# Nanobody edits against a helix-hairpin-helix protein

The target is the helix-hairpin-helix DNA-binding motif class 1 domain-containing protein from Polyangiaceae.

Target sequence (possibly a single domain): MLDGGIADAEVPATAVLPDGRVVLNLASAEDLRRLPGIGPTKAAGILALRMKLKRFRKIEDLRRVKGIGRRSLERLRPLCVVDPP

Starting nanobody (numbered sequentially, not by an antibody scheme): DVQLVESGGGLVQPGGSLRLSCAASESLSSTWDLAWYRQGPGEQRELVAVIIVGGITVYADSVKGRFTISRDNAKNMVYLLMSNLRPEDTAVYYCNRDGRRPWGQGTQVTVSS

The predicted pose of the binder on its target:
């Protein structure tokens, strides 16, 4: 890897903030399954959508995932951020 | 942390196939997500494929239909079968759990005529 990549590799990027919120653009499927109502299938759907969009731009993008409707989104909203603060 | 060692890379012509292997230093938990990433020249590392609990797989659009991720927990192995390779697939390929450090050395795949 490039030397710059080595430096980046030594600064761990965590997808779960100290307050417990999940960073959607960094989260793995394992991180996503920490969220209420998000099992393996929904986690896979979130990942697939993120890869298609390249990145989430707003939390409302999650509504495009099968099984995530308006009520689910509102429950998730306080538990997630799109990008690191 | 588990150590994952990549192998099977090489030089291949466009349209060719390769199978990458990833050997784990300890038993793979059935609850772990396991993934292949790649990093091309001057690019950031990107997720290529992941296999998650229950055997669900997710692929980047650029490789969908051409690459297949699999795991063999009895052998502590993860595989990436790559077919119909293109020059843009040229990269160092990494096997990893969940994007976690440390990253292995990777295995170089070069697709060139």
């Amino acid at each position: 890897m490039l030397d710059g990549g080595i430096a980046d590799a030594e600064v761990p990027a965590t997808a779960v903030l100290p307050d417990g919120r999940v960073v959607l653009n960094l989260a793995s499927a394992e991180d996503l399954r920490r969220l209420p109502g998000i099992g393996p299938t929904k986690a896979a759907g979130i990942l697939a959508l993120r890869m298609k969009l390249k990145r989430f731009r707003k939390i409302e993008d999650l509504r495009r995932v099968k099984g995530i409707g308006r009520r689910s989104l509102e429950r998730l909203r306080p538990l997630c951020v799109v990008d690191p603060p | 942390d588990v150590q994952l060692v990549e192998s099977g890379g090489g030089l291949v012509q466009p349209g060719g196939s390769l199978r990458l292997s990833c050997a784990a230093s300890e038993s793979l938990s059935s609850t772990w997500d396991l993934a292949w990433y790649r990093q091309g020249p001057g690019e950031q590392r990107e997720l290529v494929a992941v296999i998650i609990v229950g055997g669900i797989t997710v692929y980047a659009d650029s490789v969908k239909g051409r690459f297949t991720i699999s795991r063999d927990n009895a052998k502590n192995m993860v595989y990436l079968l790559m077919s119909n390779l293109r020059p843009e697939d040229t990269a160092v390929y990494y096997c990893n759990r969940d994007g976690r450090r440390p990253w292995g050395q990777g295995t170089q795949v070069t697709v060139s005529s």

Nothing here was measured: all structures and effects on binding are computational predictions.

## 1. V50A+R100K+R101K

In the starting binder, V50 grazes target L47, R100 target E30, and R101 target E10 and V11. The mutant is predicted to leave binding about the same and is not kept. The pose shifts, K100 forms a salt bridge with target E30, and binder D98 stops packing there, so gains and losses may cancel.

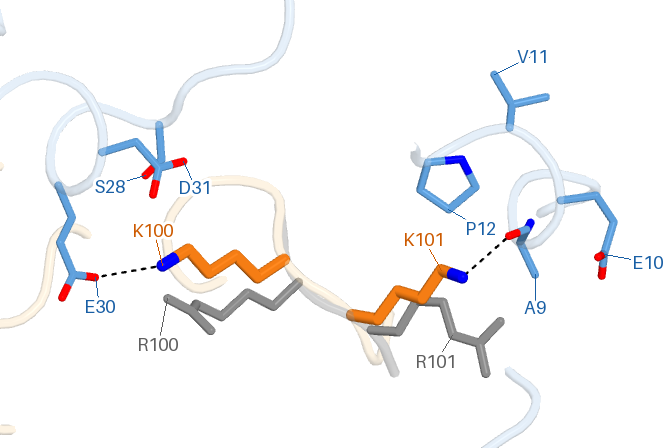
R100K and R101K near target E10, V11, P12 and E30, with old side chains gray, new ones orange and target residues blue. These views use one predicted model apiece and draw its polar contacts as dashes; the text goes by what most predictions agree on, which may be fewer bonds.

## 2. D33S+I56L+R97F

Binder D33 hydrogen-bonds to target E30 and pairs with target R33, I56 rests on target P40 and T41, and R97 pairs with target E30. Together the edits are predicted to impair binding, and they are dropped. S33 still bonds to E30 and L56 retains P40, but F97 has no stable partner. Losing the salt bridges from positions 33 and 97 is a plausible cause, though no edit is isolated.

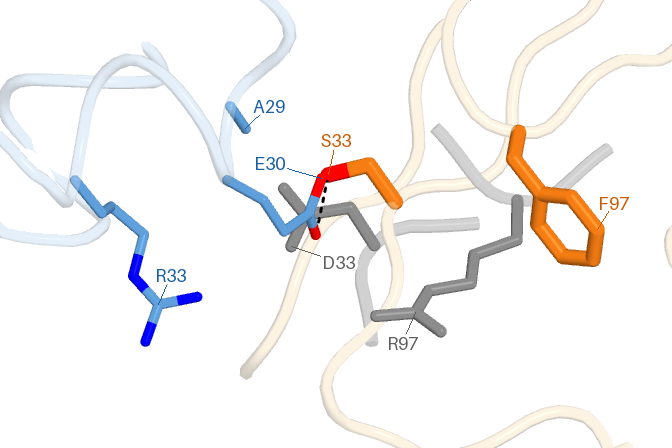
D33S and R97F with target A29, E30 and R33.

## 3. D33H

This edit changes only binder D33, the CDR1 residue lying against target E30 and R33. It is predicted to destabilize the complex severely and is discarded. No reliable binding pose emerges, perhaps because a ring cannot fit where the chains approach closely enough for backbone hydrogen bonds.

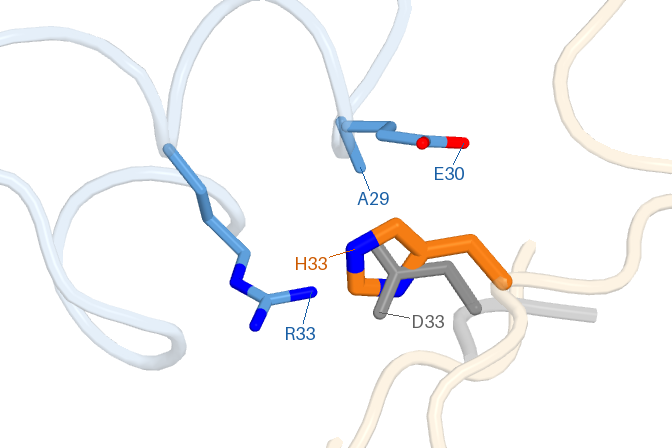
D33H beside target A29, E30 and R33.

## 4. V53T

Binder V53, in CDR2, leans on target R33 and P40. Predicted binding hardly changes with threonine, so valine stays. T53 keeps the P40 contact but not the one with R33, suggesting that a similar shape is enough here.

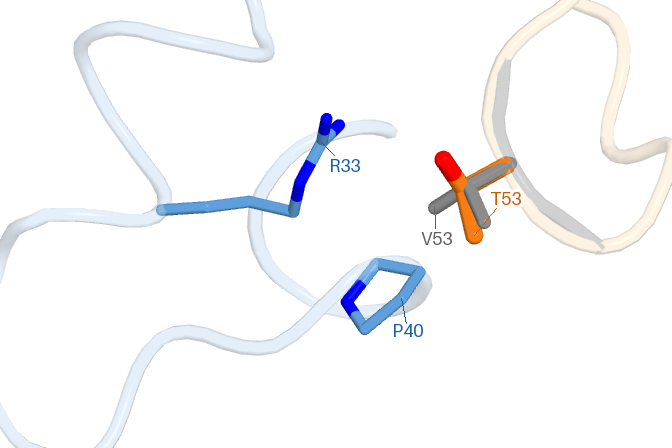
V53T with target R33 and P40, the old binder overlaid on the new pose.

## 5. R101I

In CDR3, binder R101 only brushes target E10 and V11. The mutant is predicted to be about as stable a complex as before and is set aside. I101 makes no lasting contact, and the arginine probably had little to lose.

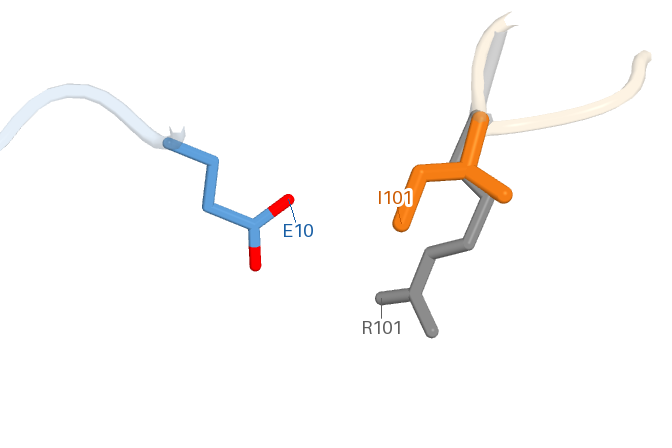
R101I near target E10, the old binder overlaid on the new pose.

## 6. D98N

Binder D98, in CDR3, hydrogen-bonds to target S28 and sits close to the acidic target residues E30 and D31. The edit is predicted to improve binding, giving a new best design so far. N98 merely grazes S28, but binder R100 gains a salt bridge with target D31 and binder V58 meets target M51. Removing a negative charge beside an acidic patch likely relieves repulsion.

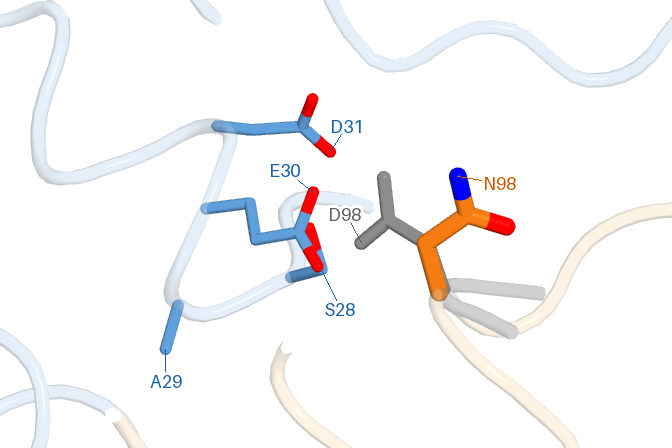
D98N with target S28, A29, E30 and D31.

## 7. Y59W

In the D98N design, binder Y59 of CDR2 lightly touches target M51. Tryptophan is predicted to destabilize the complex, so tyrosine remains. W59 engages M51 no more closely, while the pose moves and binder R100 loses target D31. The larger ring may disturb the fit without adding useful packing.

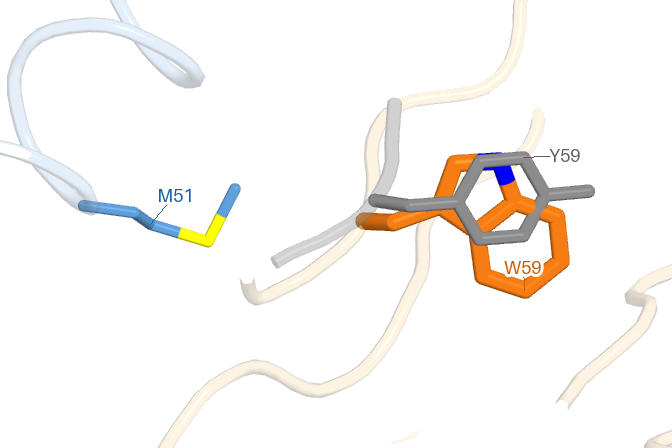
Y59W next to target M51.

## 8. L28I

Binder L28, in CDR1, has no persistent target contact. The edit has no appreciable predicted effect on binding and is not adopted here. I28 also stays clear of the target, which may explain the tolerance, although binder D33 gains packing against target A29.

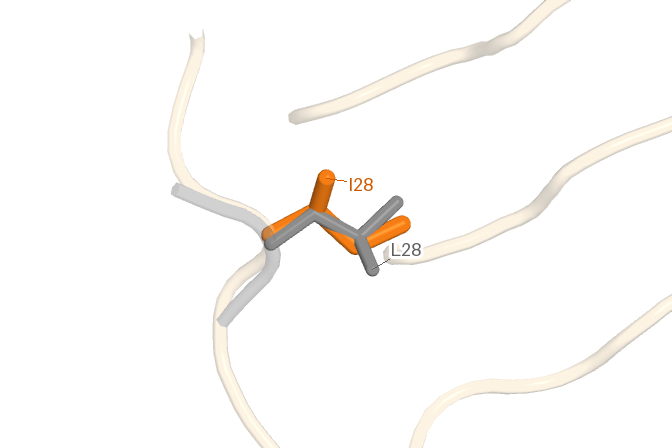
L28I, the old binder overlaid on the new pose, with no target residue near enough to draw.

## 9. D33G

Glycine removes the side chain with which binder D33 engages target E30 and R33. Binding is predicted to be greatly impaired, and the mutant is dropped. The pose changes and G33 loses steady contact, including its backbone hydrogen bond. A small side chain may be needed to hold this backbone in place.

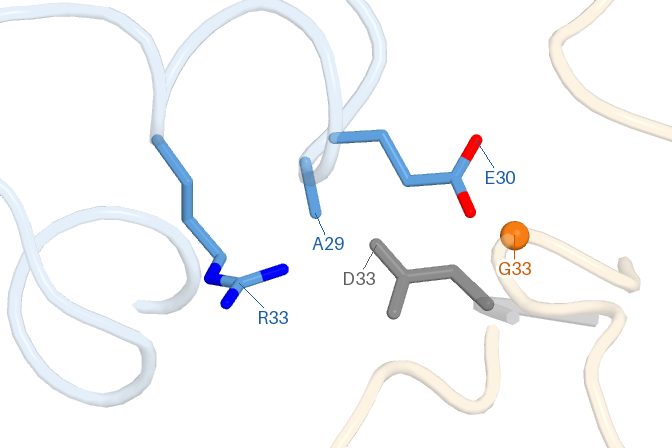
D33G with target A29, E30 and R33.

## 10. D33Y+I52M+N98L

Binder D33 contacts target E30 and R33, I52 lies against target P40 and A44, and N98 skims target S28. This combination is predicted to destabilize the complex strongly and is rejected. The binder cannot be placed with confidence. A ring at position 33 is a likely culprit, given D33H, but the other edits may contribute.

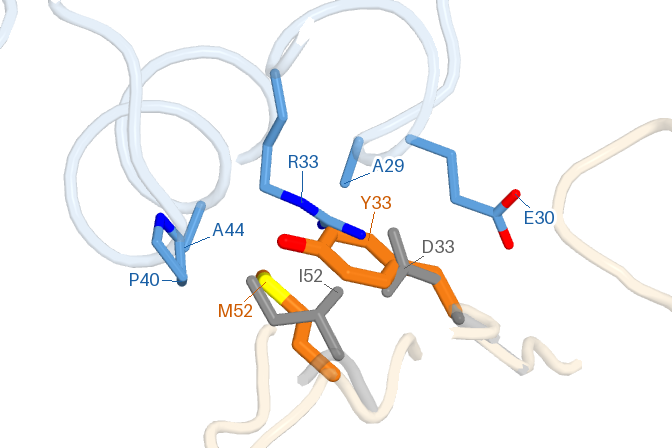
D33Y and I52M with target E30, R33, P40 and A44, the mutant overlaid on the earlier pose.

## 11. R101Y

In the best design so far, binder R101 hydrogen-bonds to the backbone of target D8. Tyrosine is predicted neither to improve nor to impair binding and is not retained. Y101 finds no steady partner, while binder I52 picks up target A29. As with R101I, the arginine's contacts appear dispensable.

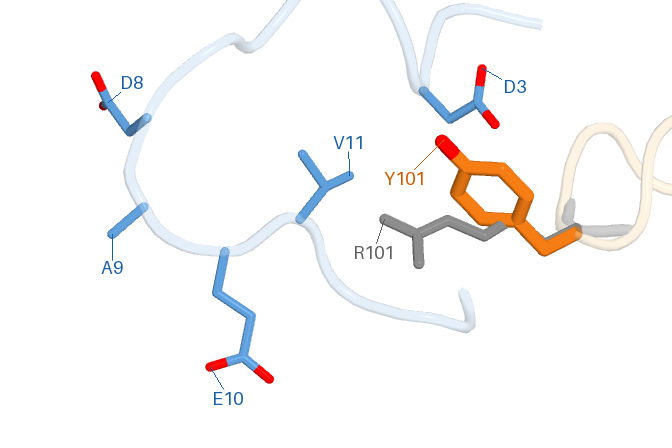
R101Y near target D3, D8, A9, E10 and V11.

## 12. V53I

Binder V53 at this stage rests only on target P40. The predicted stability of the complex is essentially unchanged, and valine again stays. I53 reaches target R33 as well, in a shifted pose. Taken with V53T, this suggests that packing against R33 matters little at this position.

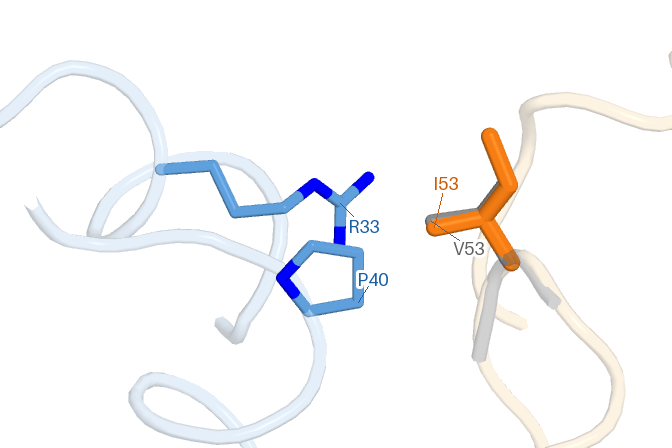
V53I against target R33 and P40.

## 13. G55D

Binder G55, in CDR2, makes no sustained contact with the target. Aspartate is predicted to stabilize the complex, and G55D+D98N becomes the best design so far. D55 has no steady partner either. Elsewhere, binder T31 gains a backbone hydrogen bond to target R33, binder D33 trades its R33 salt bridge for packing and a hydrogen bond with target A29, and binder V58 leaves target M51. The effect may be indirect, as the contacts do not explain it.

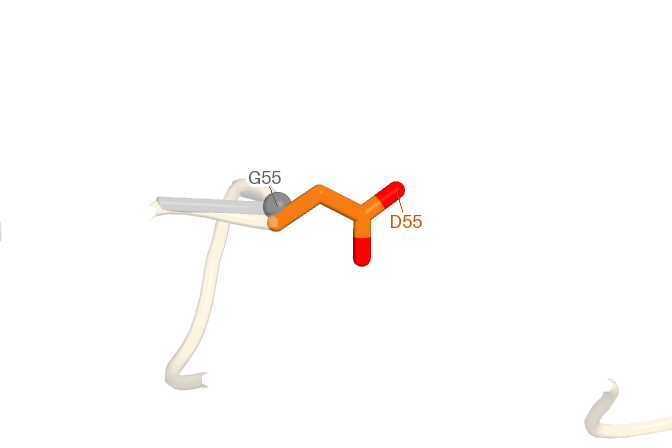
G55D, with no target residue near enough to draw.

## 14. T31V+D33T+Y59Q

Binder T31 bonds through its backbone to target R33, D33 nestles against target S28, A29 and E30, and Y59 grazes target M51. The mutant is predicted to impair binding sharply and is discarded. In a shifted pose, V31 loses contact and T33 only touches A29, without hydrogen bonds, while Q59 still grazes M51. The lost CDR1 hydrogen bonds probably matter, but the edits cannot be separated.

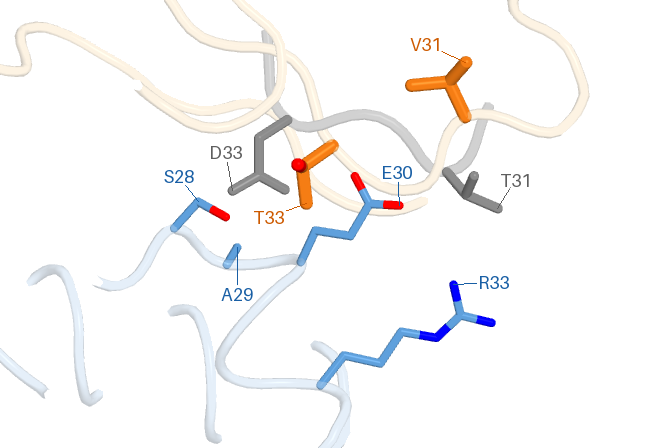
T31V and D33T with target S28, A29, E30 and R33.

## 15. L28I+D33S+N98E

Binder L28 has no steady contact, D33 hydrogen-bonds to target A29 and E30 despite sharing the latter's charge, and N98 brushes target S28 and E30. These edits are predicted to improve binding, and all join G55D in the best design so far.

The pose adjusts, and E98 packs against target S28 and L47, hydrogen-bonds to the backbone of target A29 and forms a salt bridge with target R50. S33 keeps the backbone bond to target E30, which also gains a salt bridge from binder R100, while I28 remains off the interface. Glutamate may reach a positive partner that the shorter aspartate could not, and serine may ease repulsion, but neither is tested alone.

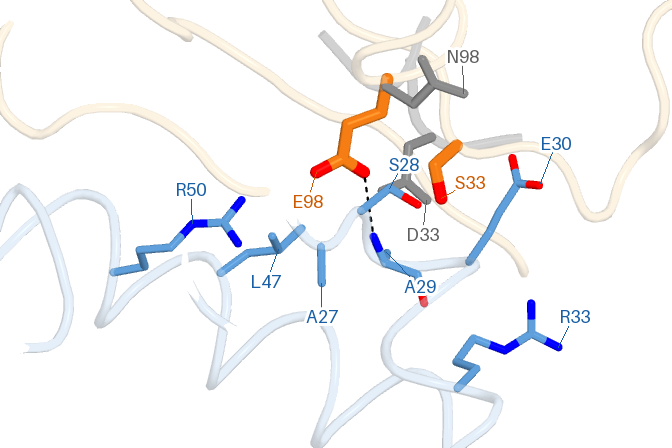
D33S and N98E with target S28, A29, E30, R33, L47 and R50.

## 16. S33F+V58M+Y59W

Binder S33 sits against target E30, V58 covers target A44 and A48, and Y59 just reaches target M51. The complex is predicted to be heavily destabilized, so the edits are dropped. No trustworthy pose is available to inspect. The result resembles those with other rings at position 33, although Y59W was also unfavorable alone.

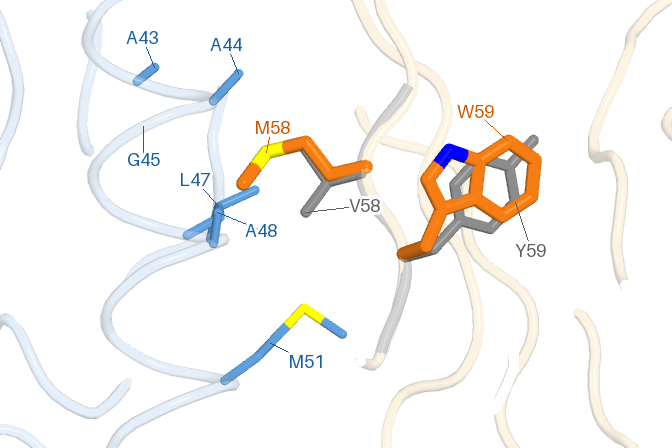
V58M and Y59W with target A44, L47, A48 and M51, the mutant overlaid on the earlier pose.

## Final design

The best design overall is mutant 15, which carries L28I+D33S+G55D+D98E relative to the start. These edits are predicted to improve binding greatly, and the interface is modelled with confidence.

Final sequence: DVQLVESGGGLVQPGGSLRLSCAASESISSTWSLAWYRQGPGEQRELVAVIIVGDITVYADSVKGRFTISRDNAKNMVYLLMSNLRPEDTAVYYCNREGRRPWGQGTQVTVSS

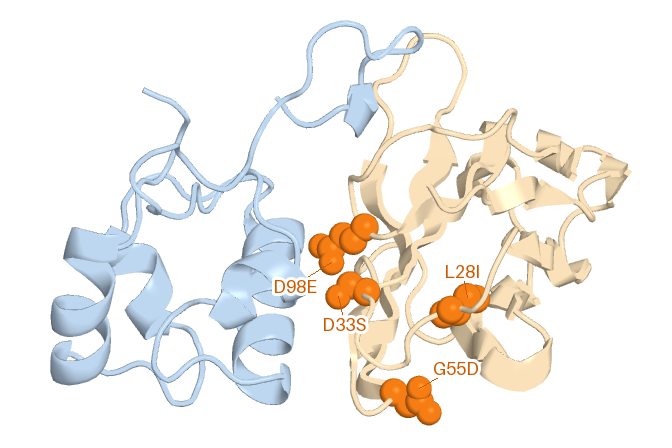
The final complex, with the target pale blue, the binder pale orange and side chains that differ from the start as orange spheres.

## What this target wants from a binder

The predictions favor a hydrophobic surface beside a polar cluster. Binder I52, V53, I56 and V58 cover the helical target residues P40, A44 and A48, while binder V50 meets target L47 and framework L47 meets target M51. Binder R97 and R100 supply positive charge to target E30. At binder position 98, asparagine is preferred to aspartate, and the best design uses glutamate to reach target R50. Aspartate is favored over glycine at binder position 55, for unclear reasons.

Binder position 33 appears to need a small polar residue that preserves the backbone hydrogen bond to target E30: aspartate, or serine with suitable accompanying edits. The predictions argue against glycine and histidine there, and against threonine, tyrosine and phenylalanine, though these appear only in combinations. They also disfavor tryptophan at binder position 59, whereas positions 28, 53 and 101 tolerate the single edits tried without benefit.